Q: An arginine sits in a loop of this target, midway along the stretch where an 83-residue minibinder is modelled. The target is a pyridoxamine 5'-phosphate oxidase family protein from Solimonas.

Target sequence: MNAARLWDLIDDVEVAMMTTSGPFGELMSRPLVAARVDHADGTLWFFTSTQSPKVAQLQREQHVNLAYATPERQIYVSVCGLASLSRDADALDRLWSPAYHTWFADGRDDPHLALVCVRVASAQYWSHDNGWVATTIGAQRVLPPAAQAAIAATIPVR

Starting binder: SDDEKALKLPFKLGDKNRSITLVFKKQDGNIVLQPPKIDESKNPDGFLEAAKKRYEEFEKFIDENADDAEKLKEFFEELLKLQ

Predicted starting complex, target first:
């Protein structure tokens, strides 16, 4: 199996353990499900509360890990990412669904509602079918239009 | 592959010149950058970390110059000369 199928594995497993760094360098993890996995620009978006310890932690140290595991299927993914906090109204509106009322009682207008955007820097995955280690750098990404044009104009087909 | 373009992205590891291969595939009318795949067992210590740093610099350059067609073209022309 080609490691370039990172998104298929993430979409299939869904639940990530997100690891952040505490103030003394300790690593702390909790389960999260992305509200959006954007394959085109290599980002994952999670609703969070600004009162959550993870928000203070990621503002201090942007490097995070997202781990996915299905032991029964022997599929494991480790994502190294850079996290940022967003309270952008358009993003919140696009991603919000009534299902989130369970965790945010005031709904979309909850004053502590925010998004964490994780940009994939590299990923490692293991599956029984492909052996136990494949390391990729970054994720599949659609390049900006100007970069696409530059590549088309300069690099020959091999 | 007829739909595939590639370039070596050079970097230093100690006093040695190394590279990773950038692969670009046409998918759904777009040019899609494929993530480089590293077999750690076939590379010296520190290779993965150095490659990650260089790749991050590459991605940052693309993002910072996303609207600058001339600068992006010059960048790829310069890389092509190093092949």
């Amino acid at each position: 199996m080609n490691a370039a199928r990172l998104w298929d594995l993430i979409d299939d497993v869904e639940v990530a353990m997100m690891t952040t760094s505490g103030p003394f360098g300790e690593l702390m993890s909790r389960p999260l499900v992305a509200a959006r996995v954007d394959h085109a620009d290599g980002t994952l978006w999670f609703f969070t509360s600004t009162q959550s310890p993870k928000v203070a932690q990621l503002q201090r140290e942007q490097h995070v890990n997202l781990a996915y595991a299905t032991p029964e299927r022997q599929i494991y993914v480790s994502v190294c990412g850079l996290a940022s906090l967003s309270r952008d109204a358009d993003a919140l509106d696009r991603l919000w669904s009534p299902a989130y009322h369970t965790w945010f009682a005031d709904g979309r207008d909850d004053p502590h509602l925010a998004l964490v955007c994780v940009r994939v820097a590299s990923a490692q995955y293991w599956s029984h079918d492909n052996g136990w280690v494949a390391t990729t750098i970054g994720a599949q990404r659609v390049l900006p239009p100007a970069a696409q044009a530059a590549i088309a104009a300069t690099i020959p087909v091999r | 592959s007829d739909d595939e373009k590639a370039l070596k992205l050079p970097f230093k590891l100690g006093d040695k010149n190394r590279s990773i291969t950038l692969v670009f595939k046409k998918q759904d009318g777009n040019i899609v950058l494929q993530p480089p795949k590293i077999d750690e067992s076939k590379n010296p210590d520190g290779f993965l970390e150095a490659a990650k740093k260089r790749y991050e610099e590459f991605e940052k350059f693309i993002d910072e110059n996303a609207d600058d067609a001339e600068k992006l073209k010059e960048f790829f022309e310069e890389l092509l000369k190093l092949q």

How do they meet?

A: That arginine, the target's Arg141, forms salt bridges with binder Glu59 and Asp63. Binder strands pair with the target's backbone, while binder helices lie against its loops and a helix. All structures and outcomes here are computed, and none has been checked by experiment.

Q: Consider arginine in place of the binder's Lys5 and phenylalanine in place of Pro36. Do they raise, lower or preserve predicted binding?

A: They raise it, and this candidate becomes the working design. Arg5 keeps lysine's contacts with target Ile155 and Val157 and adds Pro156. Phe36, like proline, pairs with the backbone of target Ile137 and rests against it. Either swap could be responsible.

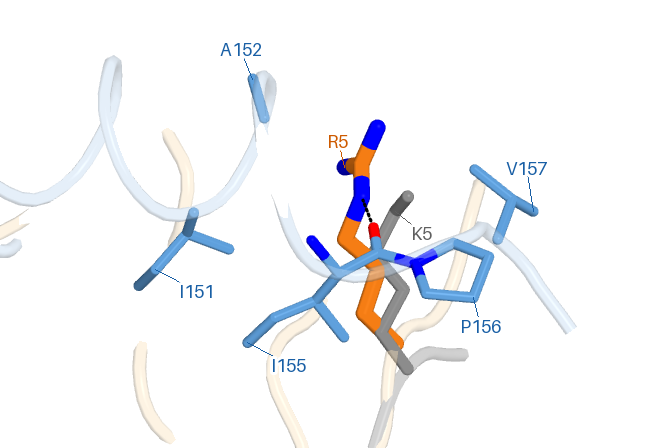
Arginine (orange) in place of Lys5 (gray), with target Ile155, Pro156 and Val157 in blue. Here and below, any dashes link polar atoms that lie close in one sampled model; the text counts only contacts that most of the models share.

Q: With lysine in place of Glu4 and tyrosine in place of Glu59, is the candidate expected to bind less well than the working design?

A: No, about as well, so neither swap is kept. Lys4 retains backbone pairing with target Arg158 but loses the salt bridge. Tyr59 trades salt bridges to target Arg119 and Arg141 for contact with those arginines, Leu82, Val120 and Ala121, which may compensate.

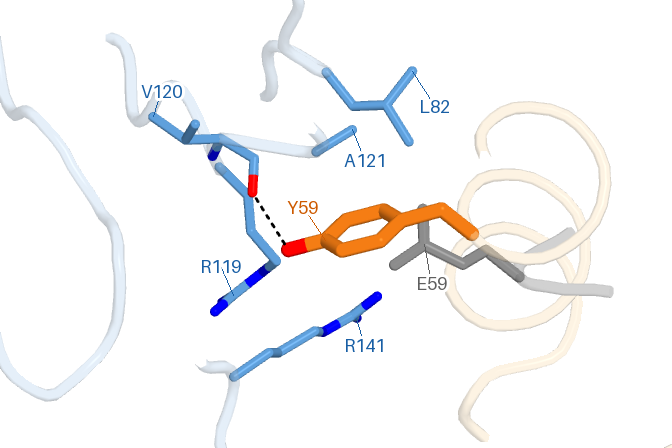
Tyrosine in place of Glu59, with target Leu82, Arg119, Val120, Ala121 and Arg141.

Q: Do phenylalanine in place of Asp39 and leucine in place of Ala66 make a better binder?

A: No, a far worse one by prediction. Asp39 only grazes target Ala134, and Ala66 sits against target Pro144. Larger side chains might not fit, but the candidate cannot be placed reliably enough to tell.

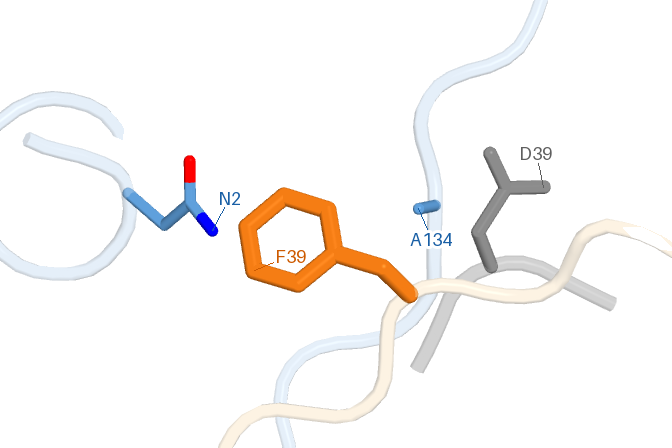
Phenylalanine in place of Asp39, overlaid on the earlier pose near target Asn2 and Ala134.

Q: Hypothetically, would tyrosine in place of Glu4 and threonine in place of Ile38 make binding worse or better?

A: Neither, as modelled, so the working design stands. Tyr4 lies against target Arg158 instead of forming a salt bridge, and Thr38 loses contact with target Ile137. Both keep their backbone hydrogen bonds, which may matter more here than the side chains.

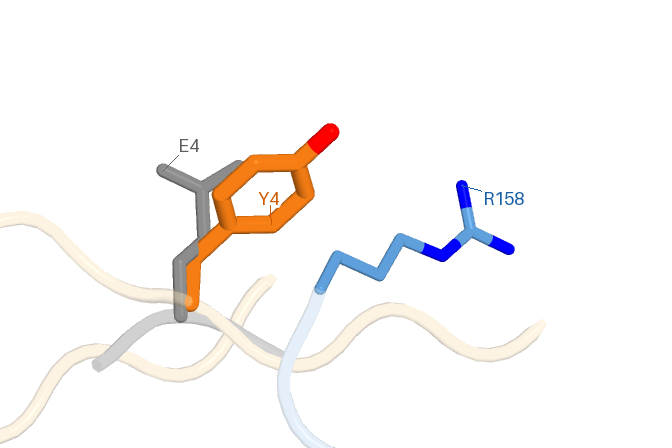
Tyrosine in place of Glu4 beside target Arg158, with the old binder overlaid on the new pose.

Q: How would you rate phenylalanine in place of Leu7, with proline back in place of Phe36?

A: Most likely harmful to predicted binding. In the working design, Leu7 touches target Ile155 and Phe36 touches target Ile137. The candidate has no dependable placement, so its contacts cannot explain the decline.

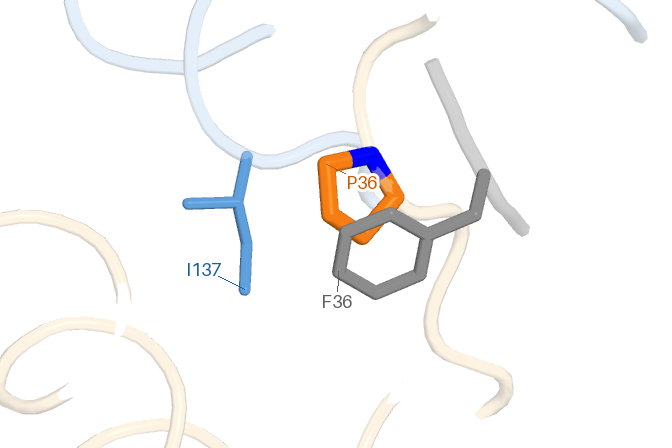
Proline in place of Phe36, beside target Ile137.

Q: Take tyrosine in place of Asn30 and isoleucine in place of Leu72. Does predicted binding rise, fall or hold?

A: It falls. Tyr30 still touches target Val142 and Gln148 but lacks asparagine's hydrogen bond to Gln148. Ile72 stays on target Ala146 and Ala147 and adds Ala150. The lost bond is a plausible cause, though the swaps are not separated.

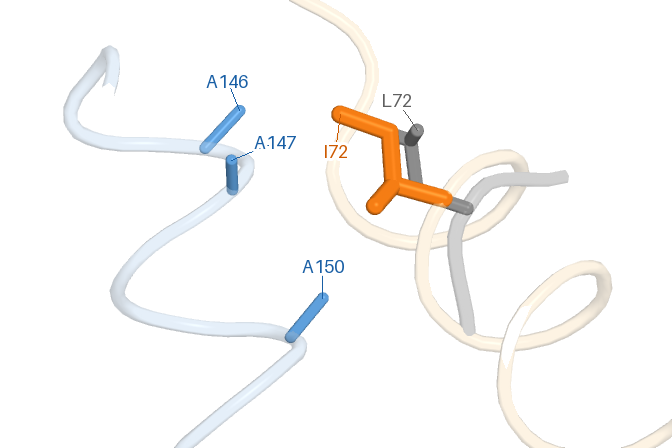
Isoleucine in place of Leu72, with target Ala146, Ala147 and Ala150.

Q: Does a candidate with leucine in place of Ala69 and methionine in place of Lys73 bind less well in the predictions?

A: No, about as well, and it is not carried forward. Leu69 reaches target Ala149 and Ala150, where alanine makes little contact. Met73 keeps target Thr154 and adds Ala150 and Ala153. Covering more of this alanine-rich helix brings no evident gain.

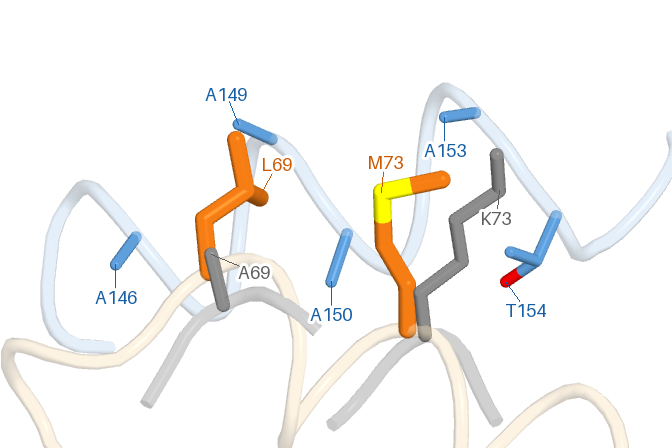
Leucine in place of Ala69 and methionine in place of Lys73, with target Ala149, Ala150, Ala153 and Thr154.

Q: Is the binder better with methionine in place of Ala6 and lysine in place of Glu59?

A: No, it is predicted to be worse. Met6 touches target Arg158 as alanine does, but binder Glu4 loses its salt bridge there. Lys59 gives up the bridges to target Arg119 and Arg141, and its positive charge probably suits those neighbours poorly.

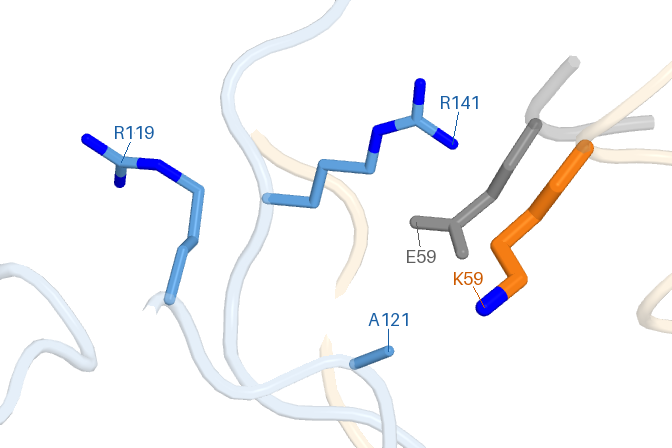
Lysine in place of Glu59, with target Arg119, Ala121 and Arg141.

Q: Would glutamate in place of Tyr55 and leucine in place of Glu59 make binding worse or better?

A: Far better, by prediction, and both join the working design. Tyr55 rests on target Ile137 and Gly138, whereas Glu55 hydrogen-bonds to the backbone of target Ala139. Leu59 loses the salt bridges and only brushes target Ala139, Arg141 and Leu143, while binder Pro35 and Phe36 gain contacts with target Gly138. A closer fit to this loop may explain the gain, though neither swap can take sole credit.

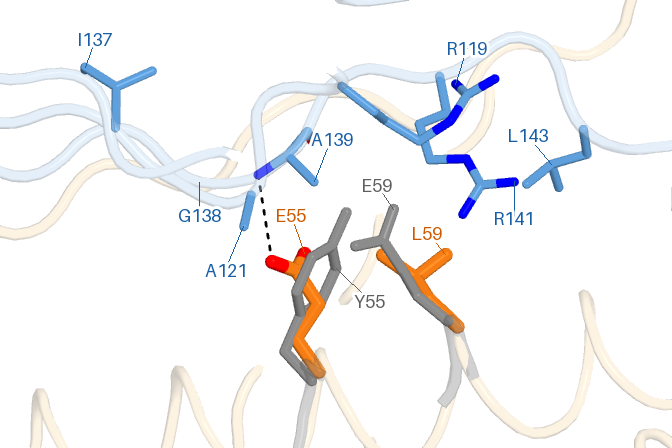
Glutamate in place of Tyr55 and leucine in place of Glu59, with target Gly138, Ala139 and Arg141.

Q: Rate isoleucine in place of Phe24 together with lysine in place of Leu33.

A: Most likely very harmful to predicted binding. Phe24 covers target Leu143 and Ile151, and Leu33 pairs with the backbone of target Arg141. Removing a ring and adding a charge could disrupt this nonpolar patch, but the candidate's position is too uncertain to confirm that.

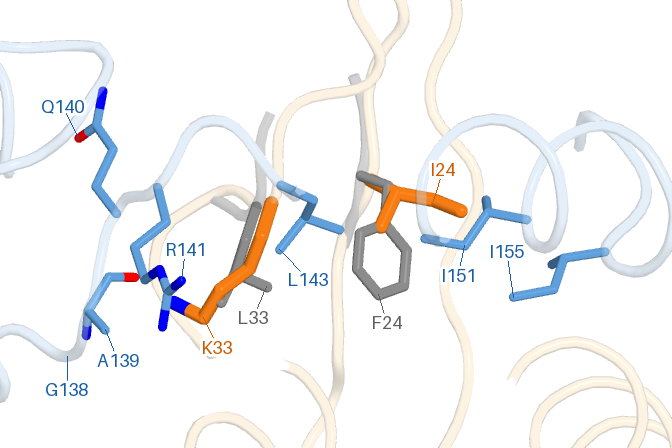
Isoleucine in place of Phe24 and lysine in place of Leu33, overlaid on the earlier pose near target Arg141, Leu143 and Ile151.

Q: Consider leucine in place of Ala6 and arginine in place of Lys52. Is predicted binding raised, lowered or preserved?

A: Lowered. Leu6 stays against target Arg158, and Arg52 hydrogen-bonds to target Ser122, which lysine hardly reaches. Binder Arg5 loses touch with target Pro156, but the contacts offer no clear explanation.

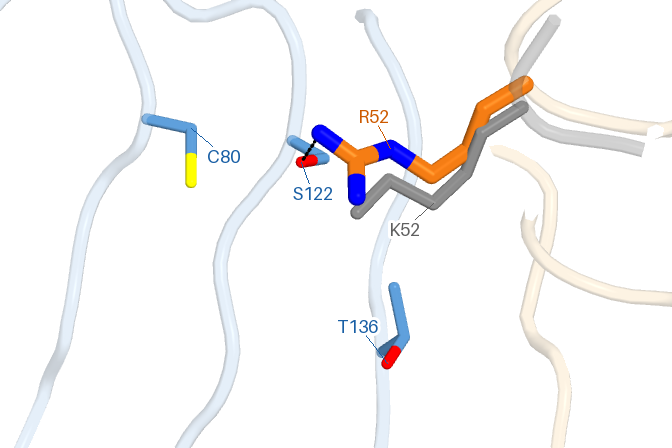
Arginine in place of Lys52, with target Cys80, Ser122 and Thr136.

Q: With valine in place of Lys37 and alanine in place of Asn43, is binding expected to be weaker?

A: No, it is predicted to be stronger, and both swaps are kept. Val37 gives up lysine's hydrogen bond to the backbone of target Met1 and only skims target Thr135 and Ile137. Position 43 has no consistent target contact either way. The benefit may be indirect, since binder Glu40 gains a hydrogen bond to target Thr136 and binder Leu33 settles against target Arg141.

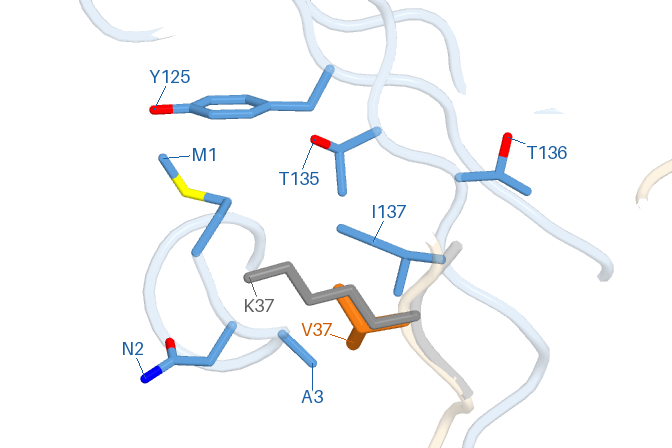
Valine in place of Lys37, with target Met1, Thr135, Thr136 and Ile137.

Q: Do isoleucine in place of Leu33 and asparagine in place of Leu59 improve the binder?

A: No, modelled binding is far worse. Ile33 keeps its backbone pairing with target Arg141 and adds contact with target Leu143. Asn59 hydrogen-bonds to that arginine, where leucine leans on it. These contacts do not account for so large a drop.

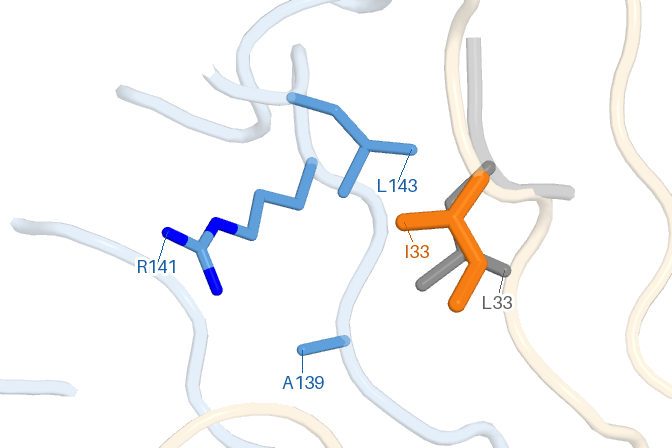
Isoleucine in place of Leu33, with target Ala139, Arg141 and Leu143.

Q: Suppose tyrosine stands in place of Asn30 and isoleucine in place of Pro35. Worse or better?

A: Far worse, in the prediction. Tyr30 again loses the hydrogen bond to target Gln148. Ile35 gains a backbone bond to target Ala139 but abandons proline's contacts with target Ala3, Ile137, Gly138 and Gln140. Proline's rigid ring may shape the binder's loop to this surface.

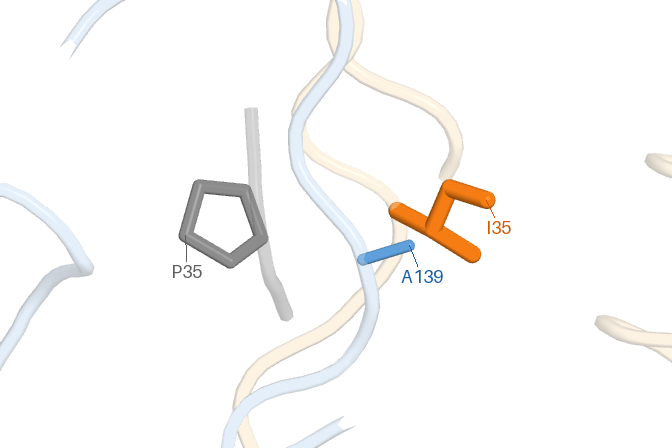
Isoleucine in place of Pro35 beside target Ala139, with the old binder overlaid on the new pose.

Q: How do valine in place of Glu40 and methionine in place of Ser41 rate?

A: Most likely very harmful to computed binding. Val40 still touches target Ala134 but loses the backbone bond there, along with hydrogen bonds to target Gln124 and Thr136. Met41 reaches target Gly131 and Trp132, whereas serine just grazes target Val133. Binder Ile31 also loses its pairing with target Leu143. The new nonpolar contacts apparently cannot replace the lost bonds.

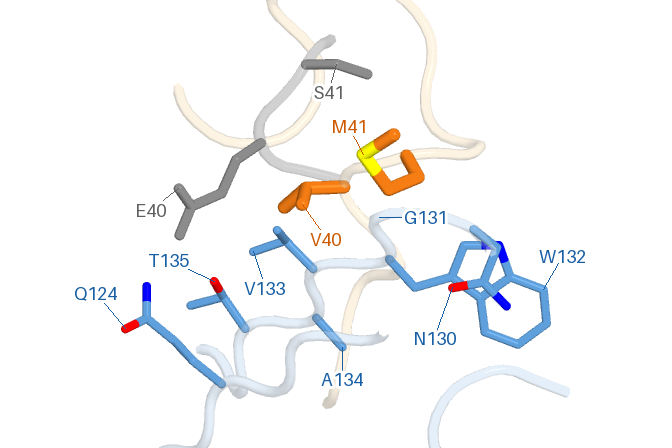
Valine in place of Glu40 and methionine in place of Ser41, with target Gln124, Gly131, Trp132 and Ala134.

Q: Consider alanine in place of Phe36 and phenylalanine in place of Glu40. Do they raise, lower or preserve predicted binding?

A: They lower it greatly. Ala36 loses both contact and backbone pairing with target Gly138. Phe40 lies against target Gln124 but makes none of glutamate's hydrogen bonds. Both candidates lacking Glu40 fare badly, suggesting that its polar contacts matter, although each carries a second swap.

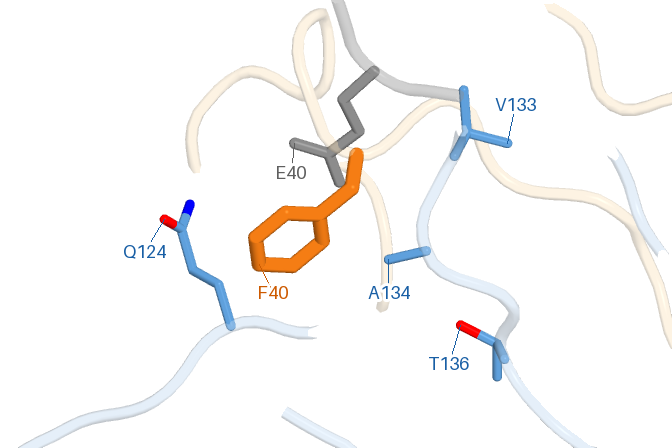
Phenylalanine in place of Glu40, with target Gln124, Ala134 and Thr136.

Q: Which design comes out best overall?

A: The one carrying Arg5, Phe36, Val37, Ala43, Glu55 and Leu59. It is predicted to bind far better than the start, with a confidently modelled interface.

Its sequence: SDDERALKLPFKLGDKNRSITLVFKKQDGNIVLQPFVIDESKAPDGFLEAAKKREEEFLKFIDENADDAEKLKEFFEELLKLQ

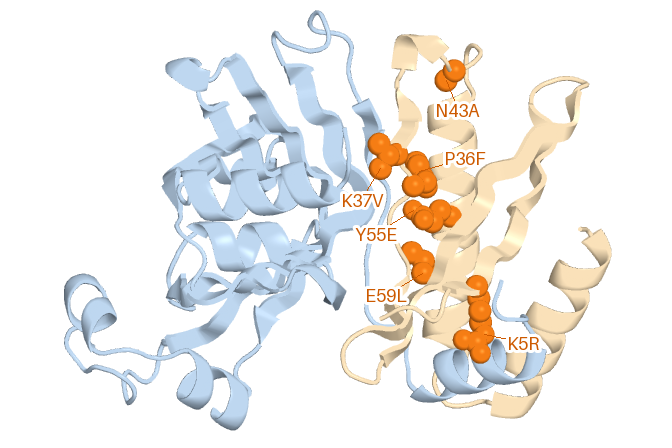
The final complex, with the target pale blue, the binder pale orange and the changed side chains as orange spheres.

Q: What does this target want from a binder?

A: The predictions favor backbone pairing along its extended chain: binder Glu40, Ile38, Phe36, Leu33, Ile31 and Glu4 meet target Ala134, Thr136, Gly138, Arg141, Leu143 and Arg158, respectively. Nonpolar binder residues Leu7, Phe24, Ile31, Phe76 and Leu80 cover the patch formed by target Leu143, Ile151 and Ile155, joined by the long side chain of binder Arg5.

Around the target's central loop, they favor a binder with proline at 35, glutamate at 55 to bond with target Ala139, and leucines at 33 and 59 against target Arg141, whose charge is met by binder Asp63. Hydrogen-bonding side chains appear to suit binder positions 30 and 40, while position 4 tolerates variety.

They disfavor candidates with nonpolar residues at 40, tyrosine at 30, lysine at 33, lysine or asparagine at 59, extra bulk at 6, 39 or 66, or replacements for Phe24, Pro35 or Phe36. Because the swaps come in pairs, each of these warnings remains an inference.